The starting design was a 79-residue minibinder of two helices, directed at a helix-turn-helix transcriptional regulator from Fibrella.

Target sequence: MKLLNTPNHAGERIRIARLQRGLSQENMADLLGLSTTAYGDIERGKTELTVSRLTQIAGLLDTTVIRLLSDETAPVEPTIRQPDEVERLRETIDTQQLQIDKLRLEVDYYKRRYDERIAMEMARAMGQKQERSPIGF

Starting binder: SPEALRQNIASLRKILSVSYKLEAQVERAGAADEARGPASGASPAERRRRKRARQRLLRKTRSLMRMYSRRLRASEALQ

The two are predicted to dock like this:
Amino acid sequence: MKLLNTPNHAGERIRIARLQRGLSQENMADLLGLSTTAYGDIERGKTELTVSRLTQIAGLLDTTVIRLLSDETAPVEPTIRQPDEVERLRETIDTQQLQIDKLRLEVDYYKRRYDERIAMEMARAMGQKQERSPIGF
Amino acid sequence: SPEALRQNIASLRKILSVSYKLEAQVERAGAADEARGPASGASPAERRRRKRARQRLLRKTRSLMRMYSRRLRASEALQ
């Protein structure tokens, strides 16, 4: 008896967590500064992961290193099959629009937070240049 | 400062993470809408309007993703 998925364990949990966020391998690769192939190798368990890299991945997936290494199962989004297709199609459209609207607000929120911080950094830099004491008096 | 740079990198990664989720969700909604076609009960004009709105949102989202991805890479190079 062999439990040979241990070297592949974190990679599979990363893959599951990525799919739950609706992210492609290309999205993750961009966020990590890797090629898509190099990222795919991480998910397939072909790459040893440093603690630093695991921490980055956990942060991007809104989870923890402990969850990526543990046997705890992250839920997989279910595929819904329904007997009343027309009503289910309407419910799906409404749900998808709500998810889109939520994500648009989240992008706007984080973008505004970043822009405000950059503006504050620029203001501080300009203020520091203007705080030089005049000569005399 | 090293702390300000780390915070900026984290913020850029968060913007990109949510933007990628948005792109994925819009694509998923579009594929589902195309598969349903007239079965949803929507008029042809309404379906075209939804498609155009999704395409505009995808273009805007992808433009943002490209811009912030470049900023993230530039910030990482300064570490």

All structures, and every gain, loss or neutral effect reported here, were computational estimates rather than measurements.

The binder's first helix ran along a long target helix. At one end, binder N8 and S11 hydrogen-bonded to target R117, while binder L12, K14 and I15 gathered around target Y110 and Y114. In the middle, binder V18, L22, Q25 and V26 covered a hydrophobic strip formed by target I100, L103 and V107. Beside it, binder Y20 met target L23 and N27, and binder K21 formed a salt bridge with target D62. At the far end, binder R36 lay against target L89 and I93. The binder's second helix contributed L57 and Y68.

Each mutant was made from, and compared with, the best design so far, called the reference. Replacements always denote binder residues.

## Mutant 1

A32K+R36K+L57I was examined first, and predicted binding was greatly diminished. In the reference, binder A32 grazed target Q96, binder R36 rested on target L89 and I93, and binder L57 met target R104. The mutant could not be placed reliably on the target, so its contacts offered no explanation, and no single replacement could be blamed. The starting design remained the reference.

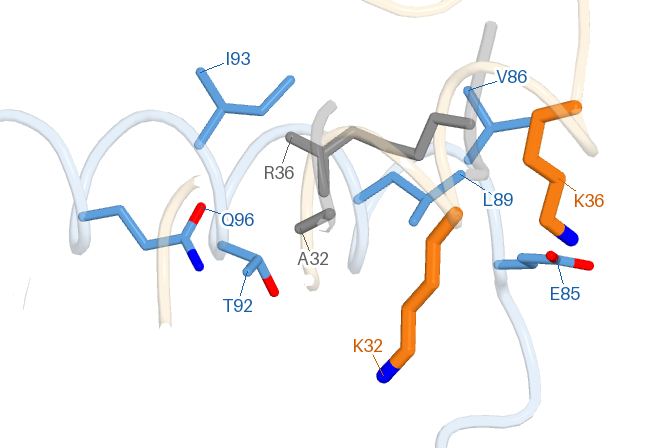
R36K and A32K laid onto the earlier pose near target L89, I93 and Q96, with old side chains in gray, new ones in orange and target residues in blue. Throughout, dashed lines are the polar contacts of just the one model drawn; the description keeps to bonds found in a majority of the models.

## Mutant 2

The K14F+S19L+R36K mutant lost much of its predicted affinity and was dropped. Binder K14 had leaned on target Y110, and binder S19 had lain at the edge of target V107. No dependable complex showed how the hydrophobic replacements sat. R36K had now appeared in two large losses, which made it a suspect, although it was never tested alone.

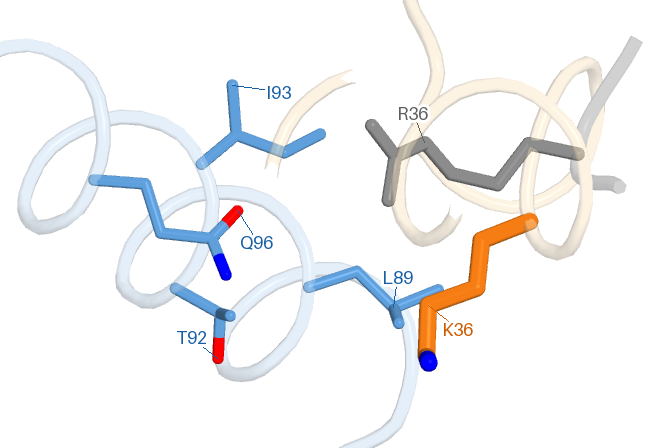
R36K with target L89, T92, I93 and Q96.

## Mutant 3

With S19Y+L72T, the binder was predicted to associate about as readily as the reference, which was retained. The pose shifted, and binder Y19 reached target I100, whereas the serine had only skimmed target V107. Binder position 72 had no lasting contact in either form. Hydrogen bonds from binder N8 to target E121 and from binder Q25 to target Q99 disappeared, possibly cancelling the benefit of the new packing.

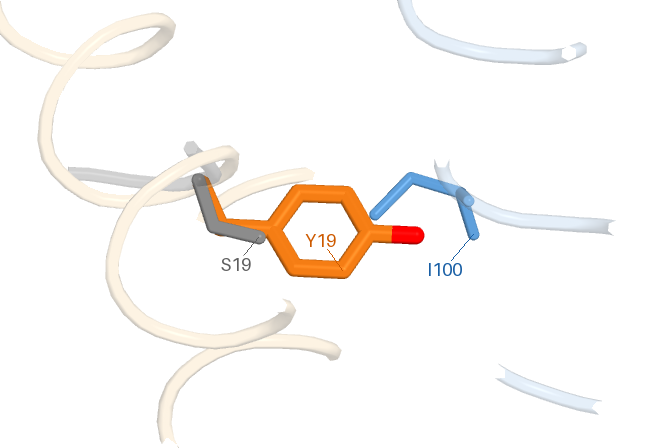
S19Y beside target I100, with the old binder laid onto the new pose.

## Mutant 4

Introducing V18Q+K21Q+A24Y sharply lowered predicted binding, and the mutant was set aside. Binder V18 had nestled among target E106, V107 and Y110, binder K21 had paired with target D62, and binder A24 had just reached target G22. No reliable pose emerged. A polar amide in the valine's largely hydrophobic site, loss of the lysine's charge and crowding by the tyrosine were all plausible causes.

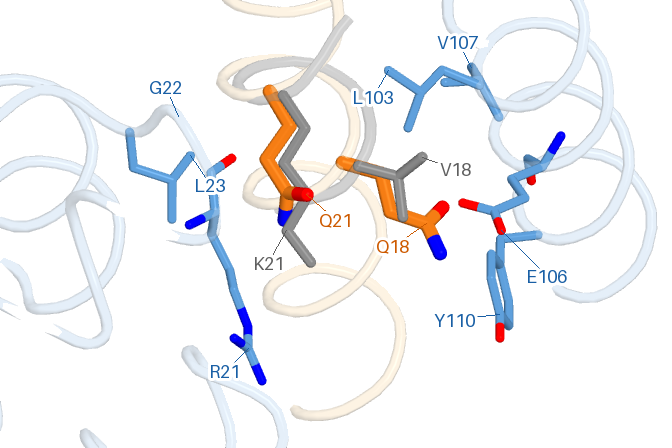
K21Q and V18Q laid onto the earlier pose near target L103, E106, V107 and Y110.

## Mutant 5

The binder bearing D33E+R36M+E46V was predicted to engage the target more tightly than the reference did. Binder M36 kept the arginine's contacts with target L89 and I93 and added target T92, while binder Q7 came against target R117. Binder positions 33 and 46 made no persistent contact before or after. A flexible, uncharged methionine suits a leucine and isoleucine surface, so R36M was the likeliest contributor, though it was not isolated. This mutant became the reference.

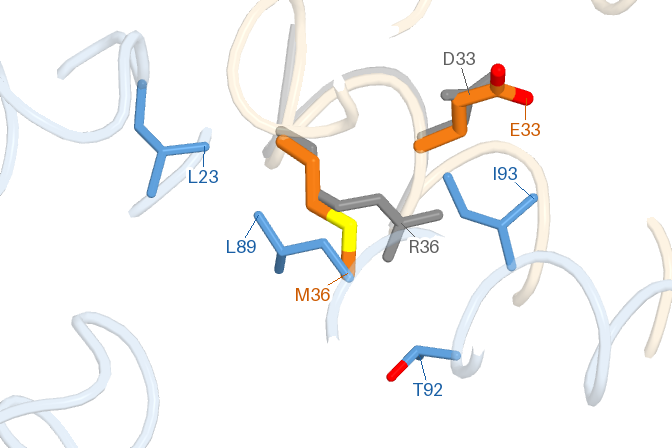
R36M and D33E with target L23, L89, T92 and I93, the old binder laid onto the new pose.

## Mutant 6

When N8L+I15M+E34I was examined, computed binding was greatly diminished. Binder L8 exchanged the asparagine's hydrogen bond to target E121 for packing against target Y114, R117 and I118. Binder M15 held target Y110 and K111 but lost Y114, as did binder S11, and binder position 34 stayed outside the interface. Contacts gained elsewhere did not compensate, suggesting that the original fit around target Y114 mattered more than added hydrophobic surface. The reference was unchanged.

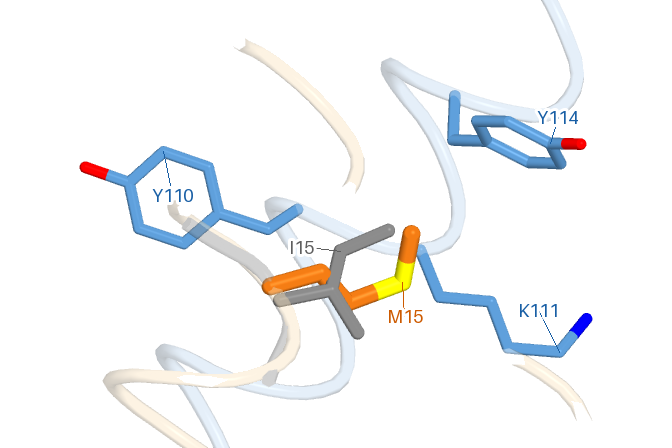
I15M with target Y110, K111 and Y114, the old binder laid onto the new pose.

## Mutant 7

The S11M+V26A+M36R mutant suffered a large loss of predicted affinity and was discarded. It removed the hydroxyl that had bonded to target R117, shortened the side chain covering target I100, and returned a charge to the patch at target L89 and I93. Any of these could have hurt, but the complex was too uncertain to distinguish among them.

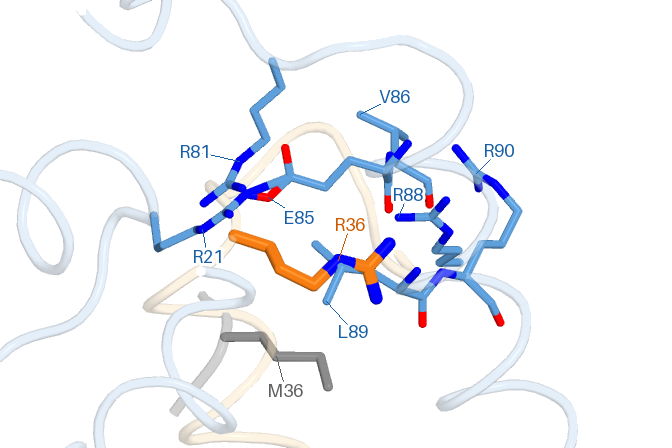
M36R laid onto the earlier pose near target V86, L89 and R90.

## Mutant 8

With L22R+Q25E+Y68F, the binder was expected to associate far less readily than the reference, which stood. Binder L22 and Q25 had both covered target I100 and L103, and binder Y68 had lain against target K111 and Y114. No trustworthy pose was obtained. Burying charged groups on the hydrophobic strip would probably be costly, although a contribution from the lost tyrosine hydroxyl could not be excluded.

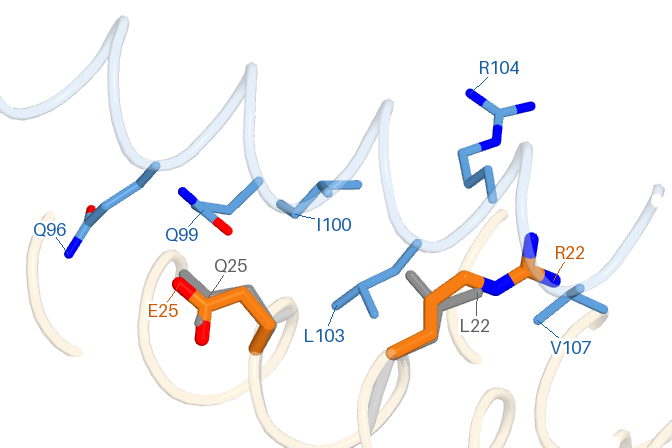
L22R and Q25E laid onto the earlier pose near target Q99, I100, L103 and R104.

## Mutant 9

Introducing V18E+S40M lowered modelled binding severely, and neither replacement was kept. In a shifted pose, binder E18 still touched target Y110 but lost the valine's contact with target V107 and brought its negative charge close to target E106. Binder loop position 40 remained marginal, near target R90. Charge repulsion and lost hydrophobic packing were the probable causes, in line with the earlier loss involving V18Q.

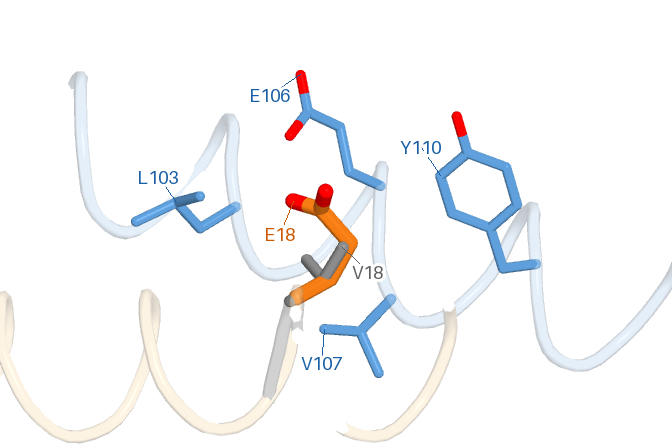
V18E with target L103, E106, V107 and Y110, the old binder laid onto the new pose.

## Mutant 10

The binder bearing Q25S+R71Q was computed to engage the target more tightly than the reference did. Binder Q25 had spread over target Q99, I100 and L103, whereas the smaller serine hydrogen-bonded to target Q96. On the second helix, binder Q71 hydrogen-bonded to target Y114, which the arginine had hardly reached. Binder N8, V18 and R28 also gained packing against target Y114, L103 and Q96, respectively. Either replacement may have let the helices settle together more closely, and both passed into the new reference.

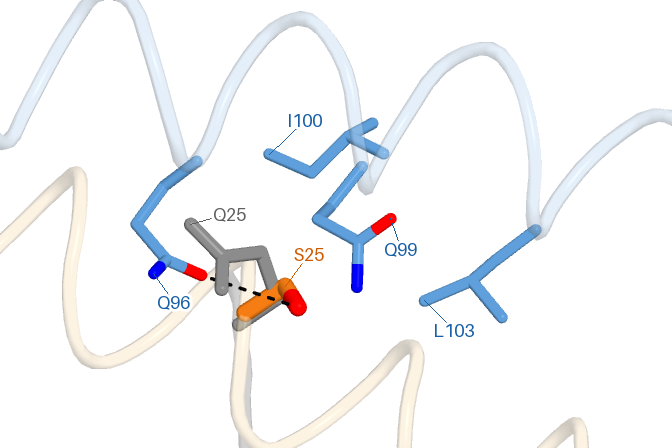
Q25S with target Q96, Q99, I100 and L103, the old binder laid onto the new pose.

## Mutant 11

K14R+L22F+A29G was examined next, and predicted binding fell steeply. Binder K14 had contacted target Y110, binder L22 had fitted among target I100, L103 and R104, and binder A29 had lightly touched target I93, Q96 and I100. The mutant gave no credible pose and was rejected. Phenylalanine may have been too bulky for the leucine's site, or glycine may have destabilized the binder's first helix.

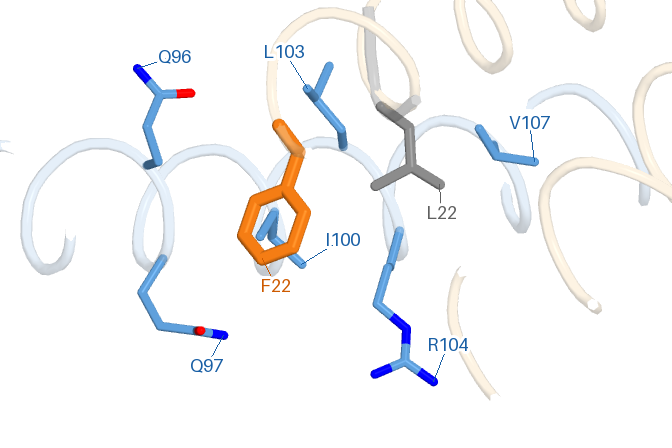
L22F laid onto the earlier pose near target I100, L103, R104 and V107.

## Mutant 12

The K21R+G41R+S75L mutant gained predicted affinity. In the reference, binder K21 rested on target L103 but no longer showed its initial salt bridge to target D62. Arginine made both contacts, and binder R28 gained a hydrogen bond to target Q96. Binder position 75 stayed clear of the target. The restored bridge, perhaps helped by arginine's longer reach, plausibly outweighed the like charges that now lay close: binder R21 near target K102, and binder R41 near target R90. All three replacements were carried into the new reference.

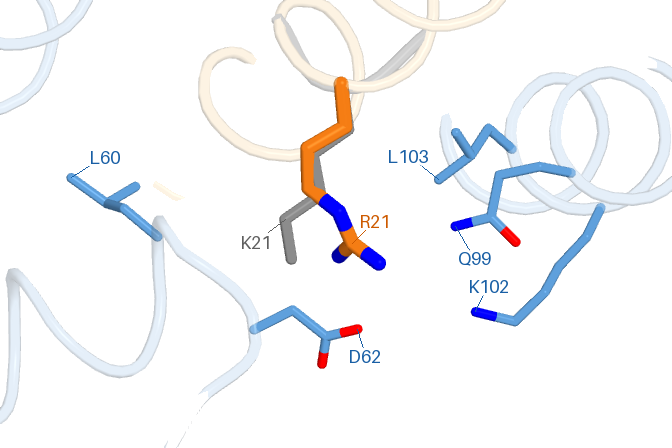
K21R with target D62, K102 and L103, the old binder laid onto the new pose.

## Mutant 13

With S19R+A39R+R73K, the binder was predicted to associate far less readily, so the reference was kept. Binder S19 had bordered target V107, binder A39 in the loop had sat on target V86, and binder R73 had no stable partner on the target. The mutant's placement was unresolved. Since tyrosine had been tolerated at binder position 19, charge beside the target valines seemed a better explanation than size alone.

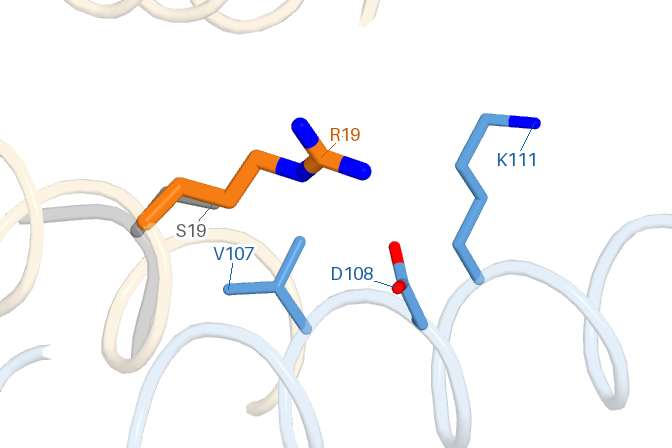
S19R laid onto the earlier pose near target V107, D108 and K111.

## Mutant 14

Introducing S25D+R73E greatly lowered predicted binding, and the mutant was not pursued. The pose moved, and binder D25 lay against target L103 instead of bonding to target Q96. Binder R28 also lost its hydrogen bond to that glutamine, while binder position 73 remained out of contact. Together with the earlier loss involving Q25E, this suggested that an acid was poorly suited to the edge of the hydrophobic strip.

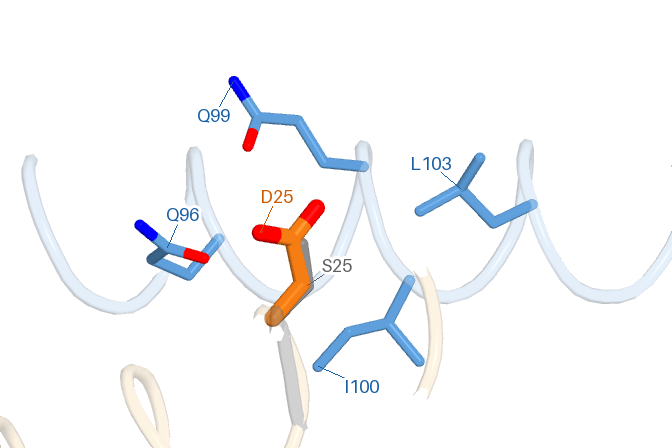
S25D with target Q96, Q99, I100 and L103, the old binder laid onto the new pose.

## Mutant 15

The binder bearing A32F+A35M+E76Y was modelled as engaging the target less tightly than the reference, which stayed in place. Binder F32 met target L89 and I93 where alanine had met T92 and I93, and binder M35 lost the alanine's contact with target L89. Binder Y76 hydrogen-bonded to the backbone of target L31, but the pose shifted, and binder N8 and S25 lost their bonds to target E121 and Q96, respectively. Larger side chains at the two alanine sites may have displaced the helix.

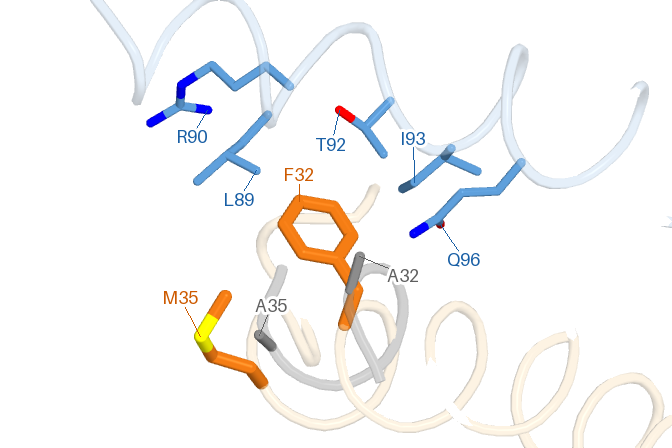
A32F and A35M with target L89, T92, I93 and Q96.

## Mutant 16

When S11G+M36R was examined, predicted binding was diminished. Glycine gave up the serine's packing against target Y114 and its hydrogen bond to target R117. Binder R36 touched target I93, whereas methionine had most recently covered target L89 and R90. Although new contacts formed around binder S17 and R21, binder S25 and R28 both lost their bonds to target Q96. Both ends of the interface may thus have been weakened, and the reference was retained.

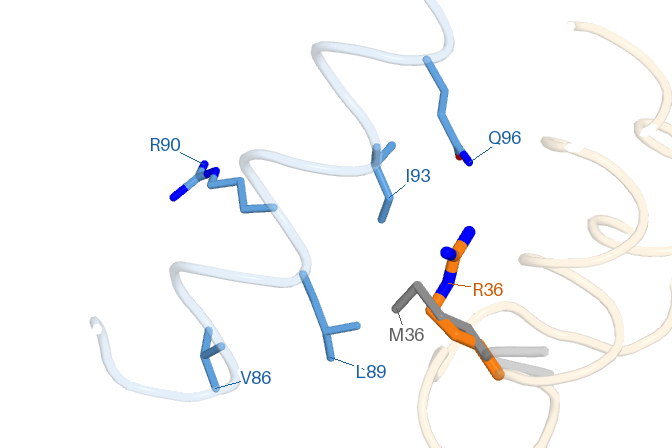
M36R with target V86, L89, R90, I93 and Q96.

## Mutant 17

The R28K+A39V+Q71K mutant roughly kept its predicted affinity and did not displace the reference. Binder K28 still lay against target Q96 but made no hydrogen bond, and binder V39 and K71 only brushed target V86 and Y114, respectively. Binder Y68 also lost a hydrogen bond to target D115. The thinner contacts did not explain the neutral outcome, and these bonds may have been dispensable.

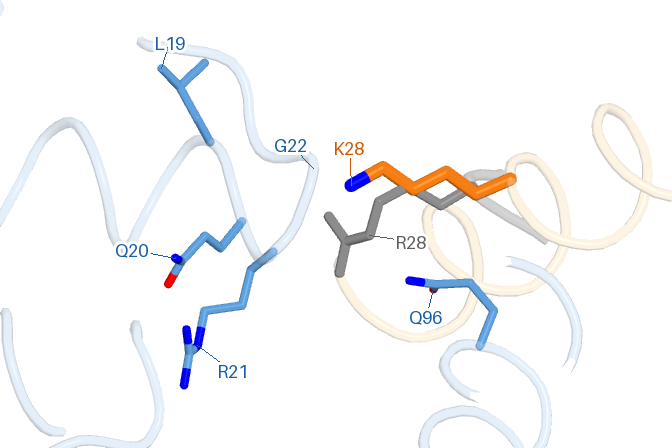
R28K with target Q20, R21, G22 and Q96.

## Final design and target preferences

The best design was mutant 12, which was predicted to bind far better than the start. It had accumulated D33E+R36M+E46V, Q25S+R71Q and K21R+G41R+S75L.

Final binder: SPEALRQNIASLRKILSVSYRLEASVERAGAAEEAMGPASRASPAVRRRRKRARQRLLRKTRSLMRMYSRQLRALEALQ

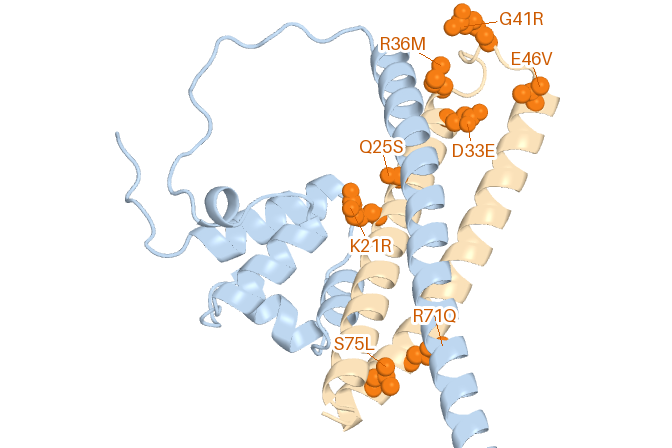
The whole final complex, with the target in pale blue, the binder in pale orange and side chains that differ from the start as orange spheres.

Because replacements always came in groups, the preferences of single positions remained inferences. The predictions favored a long binder helix with aliphatic I15, V18, L22 and V26 covering the target from I100 to Y114, flanked by binder Y20 and Y68. Toward target V86, L89 and I93, they favored methionine at binder position 36 and small residues at 32 and 35. The preferred polar groups were binder N8 and S11 facing target R117 and E121, serine at binder position 25 facing target Q96, and arginine at binder position 21 reaching target D62. Binder positions 28 and 71 appeared more permissive.

The predictions disfavored mutants with polar or acidic residues at binder position 18, charge or aromatic bulk at 22, acids at 25, basic residues at 36, or glycine within the first helix. They also gave no reward to added contacts that came at the expense of the existing fit along the target helix.